An exposed aspartate, set in a short helical turn just before a glycine-containing loop, marked the site where an antibody Fv met its target, a bacterial DUF5615 domain-containing protein.

Target sequence: MKLLADENVHTGIIRGVRKAGYDIVFVPDIGFAGCDDKTILDYAKKHCLILLSGDKDFGCLIEFGTLWGRGKVILLRYRLINIDRVVKDIIKLLAQEKESFEDATSLIIVLSESGYRIHRQPARKR

Starting design: VH: QITLKESGPTLVKPTQTLTLTCTFSGFSLDTSNASISWIRQPPGKALEWLASILFTGDENYNPSLKSRLTVTKDTSKNQVVLTMTNMDPVDTATYYCARFARRIFDYWGQGTLVTVSS VL: DIQMTQSPSSLSTSVGDRVTITCRASQDIRSYLAWYQQKPGKAPKLLIYDADTLQSGVASRFSGSGSGTDFTFTISSLQPEDVATYFCQQVYGLTWTFGQGTKLEIK

The predicted pose of the binder on its target:
Amino acid sequence: MKLLADENVHTGIIRGVRKAGYDIVFVPDIGFAGCDDKTILDYAKKHCLILLSGDKDFGCLIEFGTLWGRGKVILLRYRLINIDRVVKDIIKLLAQEKESFEDATSLIIVLSESGYRIHRQPARKR
Amino acid sequence: QITLKESGPTLVKPTQTLTLTCTFSGFSLDTSNASISWIRQPPGKALEWLASILFTGDENYNPSLKSRLTVTKDTSKNQVVLTMTNMDPVDTATYYCARFARRIFDYWGQGTLVTVSS
Amino acid sequence: DIQMTQSPSSLSTSVGDRVTITCRASQDIRSYLAWYQQKPGKAPKLLIYDADTLQSGVASRFSGSGSGTDFTFTISSLQPEDVATYFCQQVYGLTWTFGQGTKLEIK
């Protein structure tokens, strides 16, 4: 599994996830600082990356159905950022849902102090 | 010891296509999450970023020049190639390749002066 | 495109003097700004990144500050080997631009 962290993810979280053995790229480090959410999401989907985002605007995109079919996204919804806890929660999520991330073409997970919630895609019409 | 070196013609006639090769060593694009950019500097003028190619193969171009530029990579040879069509005397410049990693251009080639003579 | 405007365009001062060069971005670029030194016939050399972080191996007399749109580069005590042209560069968004440069000379 490979991750892409948008510029709103604290660098301490990125370092902690990387120290735990996950391949994680920070959006500014590859030259995409300041790019819009669509550009970042399309890049992550194209390269089979799990997008890690702290951006609250992504929450609105889920509500309007815009993220469906757009790849795999973990949305961070913490009220208070404790870096060590967020890292631990991310690592636990990645381990527990390994098959979900490997089997899905699109996956949206909201991670917070209270745990995580998987947003299911609506059933397809025939 | 990371190095980059530009190679290609130093004299090009107007309307011809310029092809430059950046050969690099001391790192692999695939394992470093790096990109290679082409940057030019007309004599006595500011640097101008032209194009980048990421380790993933993704390409980014300066919008003002996009129709004239193509960047490609050959990871087996550690090479990145720039093609610039329809050269004009105003395109006379020193052309650099540079590595972008960790949000900076940390290593530059020595540059090659390309003269476009009418 | 984000325009980078440097000031001054040239500067002549004495060894030991404090040098200040400014860059203004046409929009908020946070701290995604680098400073380079370029000597005649040579490629640019990175001095400072993230607006204020000194690159490894660069002398401590060089420093940077600022965020948003206004950035400052400083040489605390000018040395003879610092004669060069200095450029800022933003790395915000997909199109990267350089300042026009400041040519630094010794009186």

All structures and binding effects here were computed estimates that would still need confirming by experiment. Numbering runs sequentially along each chain; binder residues carry VH or VL, and all others belong to the target.

At the start, VH Arg103 formed a salt bridge with that aspartate, Asp29. VH Phe100 and several VL residues covered the stretch from Pro28 to Cys35. On the flanks, VH Asp58 paired with Lys46 and VL Arg30 with Glu7.

The first mutant changed VH phenylalanine 55 to valine and VL leucine 94 to phenylalanine. The phenylalanine had grazed Ile30 and Tyr43, while the leucine had rested against Phe32 and Cys35. With both mutations, the complex was predicted to be far less stable. No reliable binding arrangement emerged, so crowding by the larger VL side chain remained only a possibility.

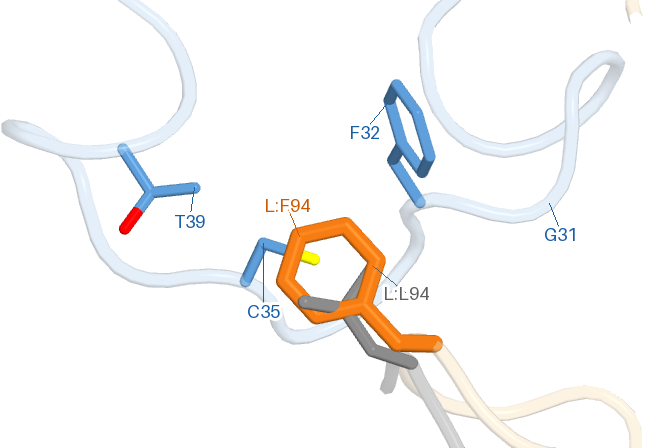
VL leucine 94 to phenylalanine near Phe32 and Cys35, with the old side chain gray, the new one orange and target residues blue. Throughout, dashed lines are the polar contacts of just the one model drawn; the text follows the consensus of the predictions, so the two can differ.

The next mutant paired VH phenylalanine 55 to valine with VL tyrosine 32 to leucine, replacing a ring that had lain against Pro28 and Ala33. Following these mutations, the Fv was expected to bind far less tightly. It could not be placed with confidence. Losing the VL ring might have mattered, but the VH valine was common to both mutants and could not be ruled out.

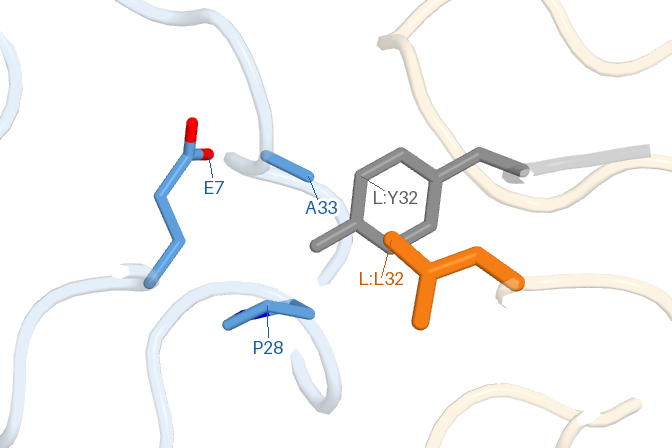
VL tyrosine 32 to leucine beside Glu7, Pro28 and Ala33.

Another mutant changed VH alanine 101 to valine and VH arginine 103 to tyrosine. The alanine had only brushed Asp29; the arginine had held it by a salt bridge and a backbone hydrogen bond, and had leaned on Phe26 and Pro28. With this pair present, the modelled hold loosened greatly. No trustworthy structure resulted, though losing the positive partner of Asp29 was a plausible cause.

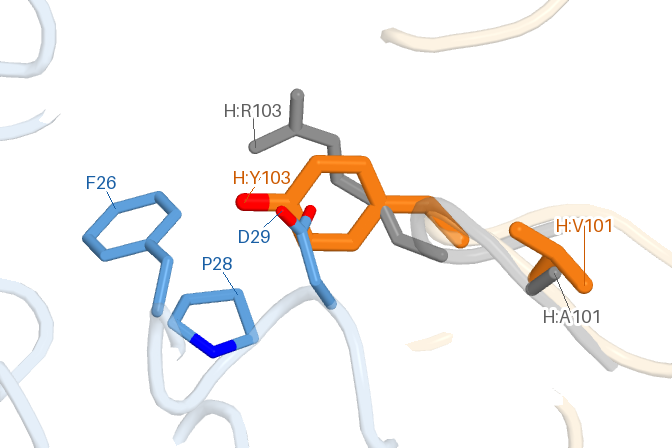
VH arginine 103 to tyrosine and VH alanine 101 to valine, laid onto the earlier pose beside Phe26, Pro28 and Asp29.

VH alanine 34 to methionine came with VH arginine 102 to asparagine. The alanine had made no lasting target contact, and the arginine had scarcely reached Asp29. When these were introduced, the computed verdict was essentially no change, and the starting Fv remained the working design. The asparagine made a backbone hydrogen bond with Asp29, and VH Asn33 settled against Val25, but the methionine stayed out of contact. Neither new side chain seemed to contribute much.

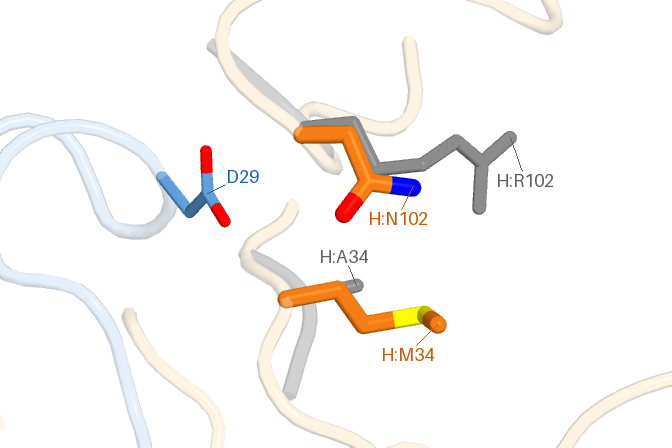
VH arginine 102 to asparagine and VH alanine 34 to methionine, shown with Asp29.

In CDR-L3, a mutant changed VL valine 91 to tryptophan and VL tyrosine 92 to asparagine. The valine had lightly touched Ala33, and the tyrosine had covered Gly34. In a word, the prediction was worse, and by a wide margin. The complex had no dependable geometry. Added bulk or the missing ring could each have spoiled the fit against the target's loop.

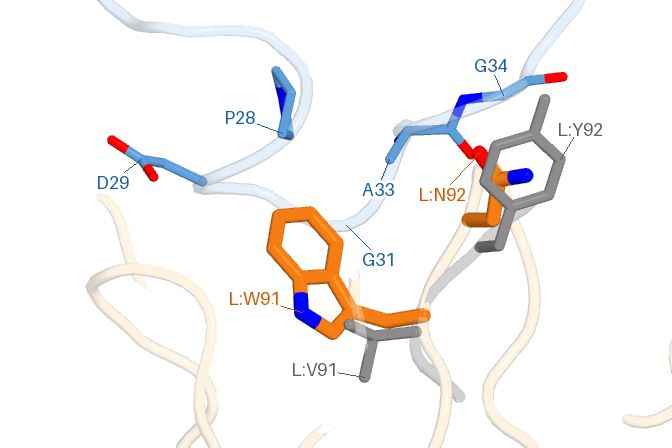
VL valine 91 to tryptophan and VL tyrosine 92 to asparagine, overlaid on the earlier pose near Ala33 and Gly34.

VH phenylalanine 55 to alanine was then combined with VL tyrosine 92 to phenylalanine. The VH ring had skimmed Ile30 and Tyr43, and the VL ring had sat on Gly34. With these acquired, the complex was predicted to be about as stable as before, and neither was kept. The alanine made no steady contact, while the new phenylalanine still covered Gly34. Both the VH ring and the VL hydroxyl therefore appeared dispensable.

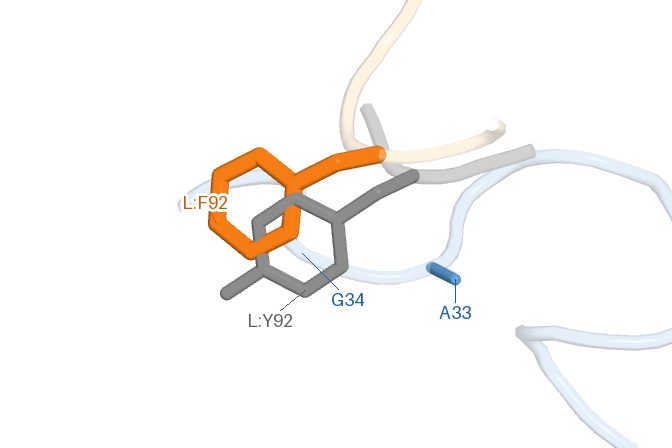
VL tyrosine 92 to phenylalanine beside Ala33 and Gly34.

The following mutant carried VH asparagine 33 to arginine and VL glycine 93 to threonine. The asparagine had marginally touched Val25 and Ile30, and the glycine had shared a backbone hydrogen bond with Ala33. After these mutations, the Fv was expected to bind much less tightly. No convincing placement was found. Glycine permits close approaches and backbone angles that threonine resists, although the long arginine might also have interfered.

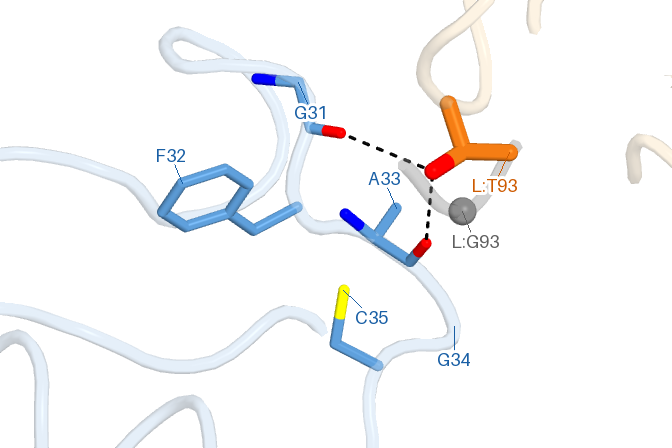
VL glycine 93 to threonine alongside the target stretch from Gly31 to Cys35.

VH isoleucine 104 to lysine was tried with VL arginine 30 to lysine. The isoleucine had lacked steady target contact, whereas the arginine had pressed against Glu7 and formed a salt bridge with it. With both lysines present, the predicted hold tightened, and this became the working design. VL Lys30 kept the salt bridge without the packing, and VH Lys104 made no lasting contact. The contacts did not explain the gain.

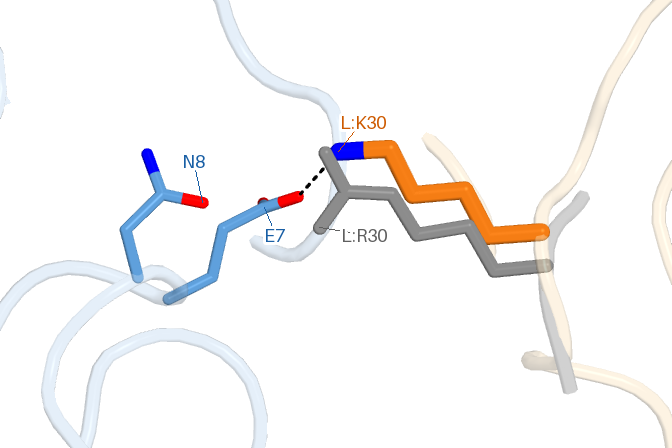
VL arginine 30 to lysine beside Glu7 and Asn8.

On that background came VH aspartate 58 to threonine and VH phenylalanine 100 to tyrosine. The aspartate had touched Tyr43, paired with Lys46 and hydrogen-bonded to His47; the phenylalanine had covered Ile30 and Gly31. Once these were introduced, the computed verdict was impairment. The threonine retained Tyr43 and the His47 bond but lost the salt bridge. The tyrosine kept its packing and added a hydrogen bond to the Pro28 backbone, while VH Thr56 gained one to Tyr43. The lost charge pair may have outweighed these additions.

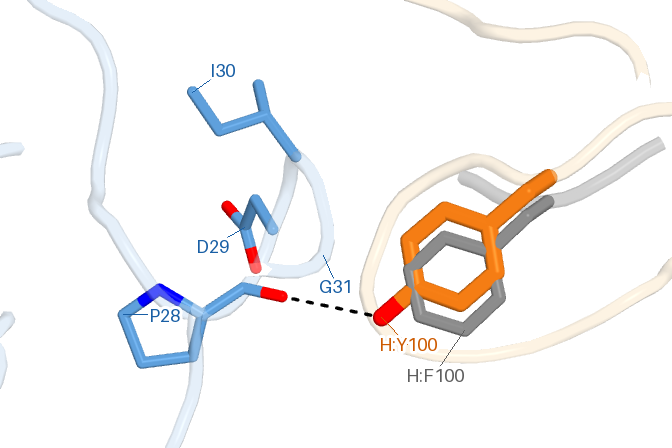
VH phenylalanine 100 to tyrosine beside Pro28, Asp29, Ile30 and Gly31.

Another mutant changed VH phenylalanine 55 to tyrosine and VH arginine 102 to glutamate. In the working design, the ring had grazed Ile30 and Tyr43, and the arginine had made a backbone hydrogen bond with Asp29. In a word, the prediction was better, and both mutations joined the working design. The tyrosine also brushed Val25, the glutamate preserved the backbone bond, and VL Tyr32 gained packing and a hydrogen bond with Glu7. A small shift across the interface might have helped, but neither mutation could be credited alone.

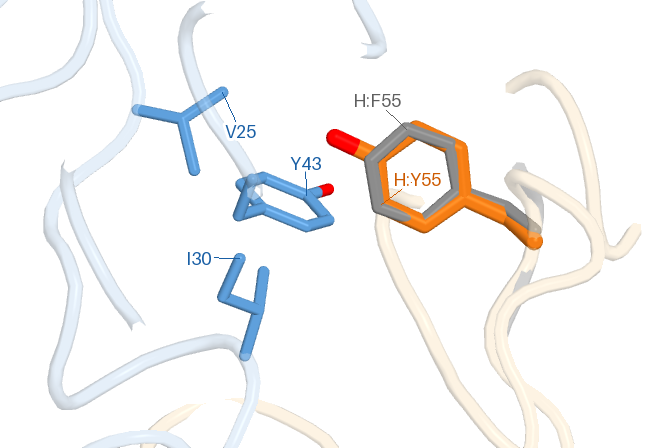
VH phenylalanine 55 to tyrosine near Val25, Ile30 and Tyr43.

Next came VL tyrosine 32 to methionine and VL leucine 94 to threonine. The tyrosine had engaged Glu7, Pro28 and Ala33, and the leucine Phe32 and Cys35. With these acquired, the modelled complex was far less stable. The methionine kept Pro28 and Ala33 but released Glu7, and the VL Lys30 salt bridge disappeared too. The threonine made no steady contact. A polar anchor and a hydrophobic patch had apparently been weakened together.

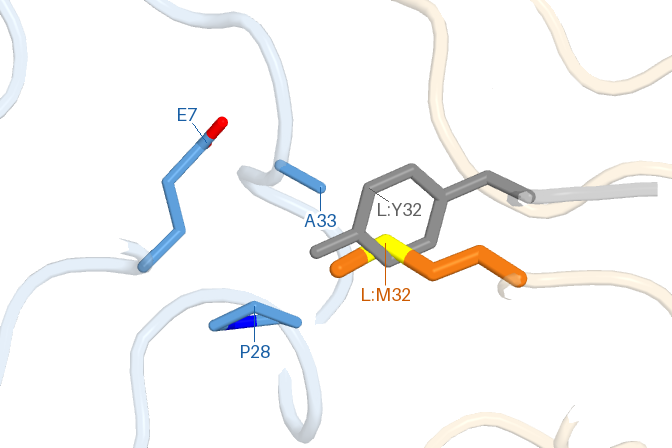
VL tyrosine 32 to methionine beside Glu7, Pro28 and Ala33.

VH asparagine 60 to aspartate accompanied VL tyrosine 92 to lysine. The asparagine had just reached Phe32, and the tyrosine had lain over Ala33 and Gly34. Following these mutations, the Fv was expected to bind far less tightly. Its position on the target became uncertain, perhaps because both new charges faced uncharged surface.

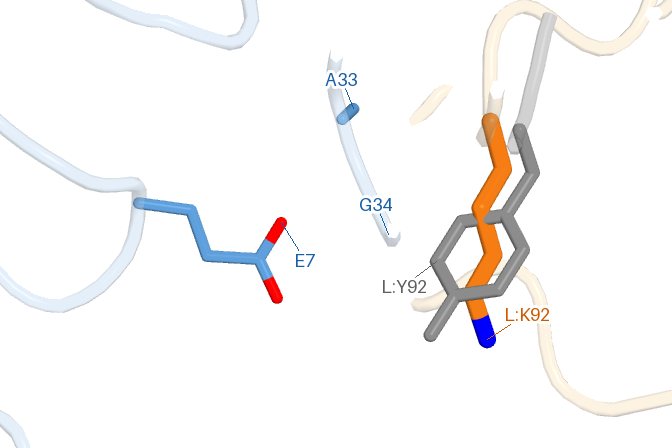
VL tyrosine 92 to lysine near Glu7, Ala33 and Gly34.

A further mutant changed VH phenylalanine 100 to valine and VL tyrosine 92 to isoleucine. The VH ring had covered Ile30 and Gly31, and the VL ring Ala33 and Gly34. With this pair present, the computed hold loosened sharply. No secure arrangement emerged. Glycines expose flat backbone, which branched side chains probably covered less well than rings.

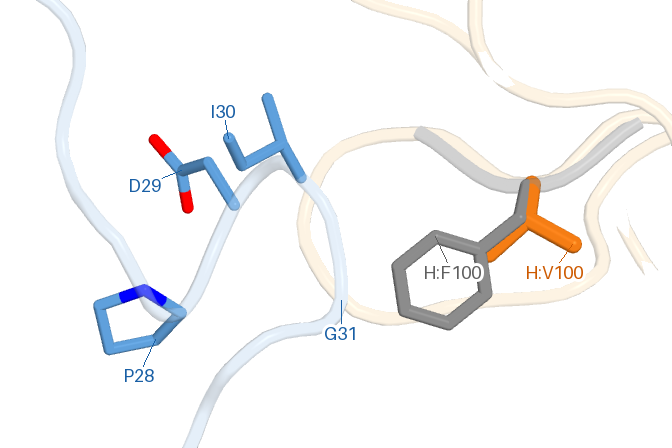
VH phenylalanine 100 to valine, laid onto the earlier pose near Ile30 and Gly31.

VH asparagine 60 to leucine was paired with VH glutamate 102 to aspartate. The asparagine had brushed Phe32, and the glutamate had bonded to Asp29 backbone to backbone. When these were introduced, the predicted verdict was impairment. The leucine nestled against Phe32, but VH Leu54 lost contact with Ile30. The aspartate kept the backbone bond while bringing its negative charge close to Asp29, a likely repulsion that the longer glutamate may have avoided.

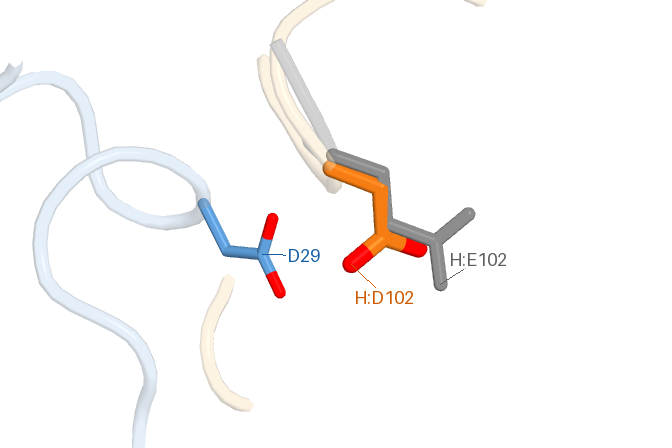
VH glutamate 102 to aspartate beside Asp29.

The best design thus carried VH phenylalanine 55 to tyrosine, VH arginine 102 to glutamate, VH isoleucine 104 to lysine and VL arginine 30 to lysine. It was predicted to bind far better than the start, with a confidently modelled interface.

Final design: VH: QITLKESGPTLVKPTQTLTLTCTFSGFSLDTSNASISWIRQPPGKALEWLASILYTGDENYNPSLKSRLTVTKDTSKNQVVLTMTNMDPVDTATYYCARFAERKFDYWGQGTLVTVSS VL: DIQMTQSPSSLSTSVGDRVTITCRASQDIKSYLAWYQQKPGKAPKLLIYDADTLQSGVASRFSGSGSGTDFTFTISSLQPEDVATYFCQQVYGLTWTFGQGTKLEIK

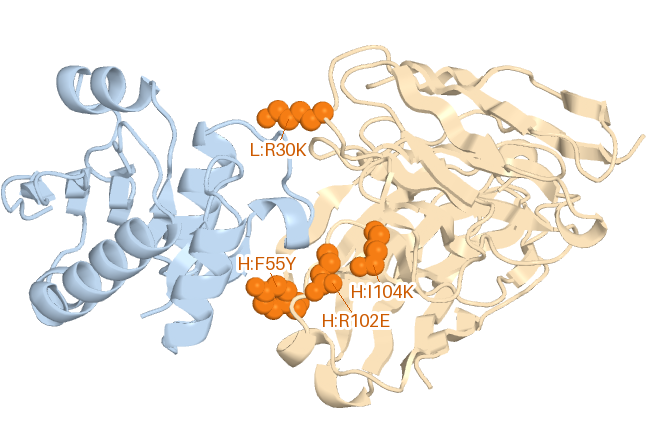
The whole final complex, with the target pale blue, the binder pale orange and side chains differing from the start as orange spheres.

Overall, the predictions favored aromatic rings at VH 100 and VL 92 over the target's glycines, tyrosine at VL 32, and leucines at VH 54 and VL 94 against Phe32. VL Gly93 supplied a backbone bond, and VL Trp96, though never varied, covered Gly31. Around this core, the favored designs kept complementary charges: VH Arg103 for Asp29, VH Asp58 for Lys46 and VL Lys30 for Glu7. VH 55 and VH 102 accepted more varied chemistry. Because mutations came in pairs, individual preferences remained inferences. Within that limit, the predictions argued against removing the central rings or salt bridges, adding bulk to CDR-L3, or placing a negative charge right beside Asp29.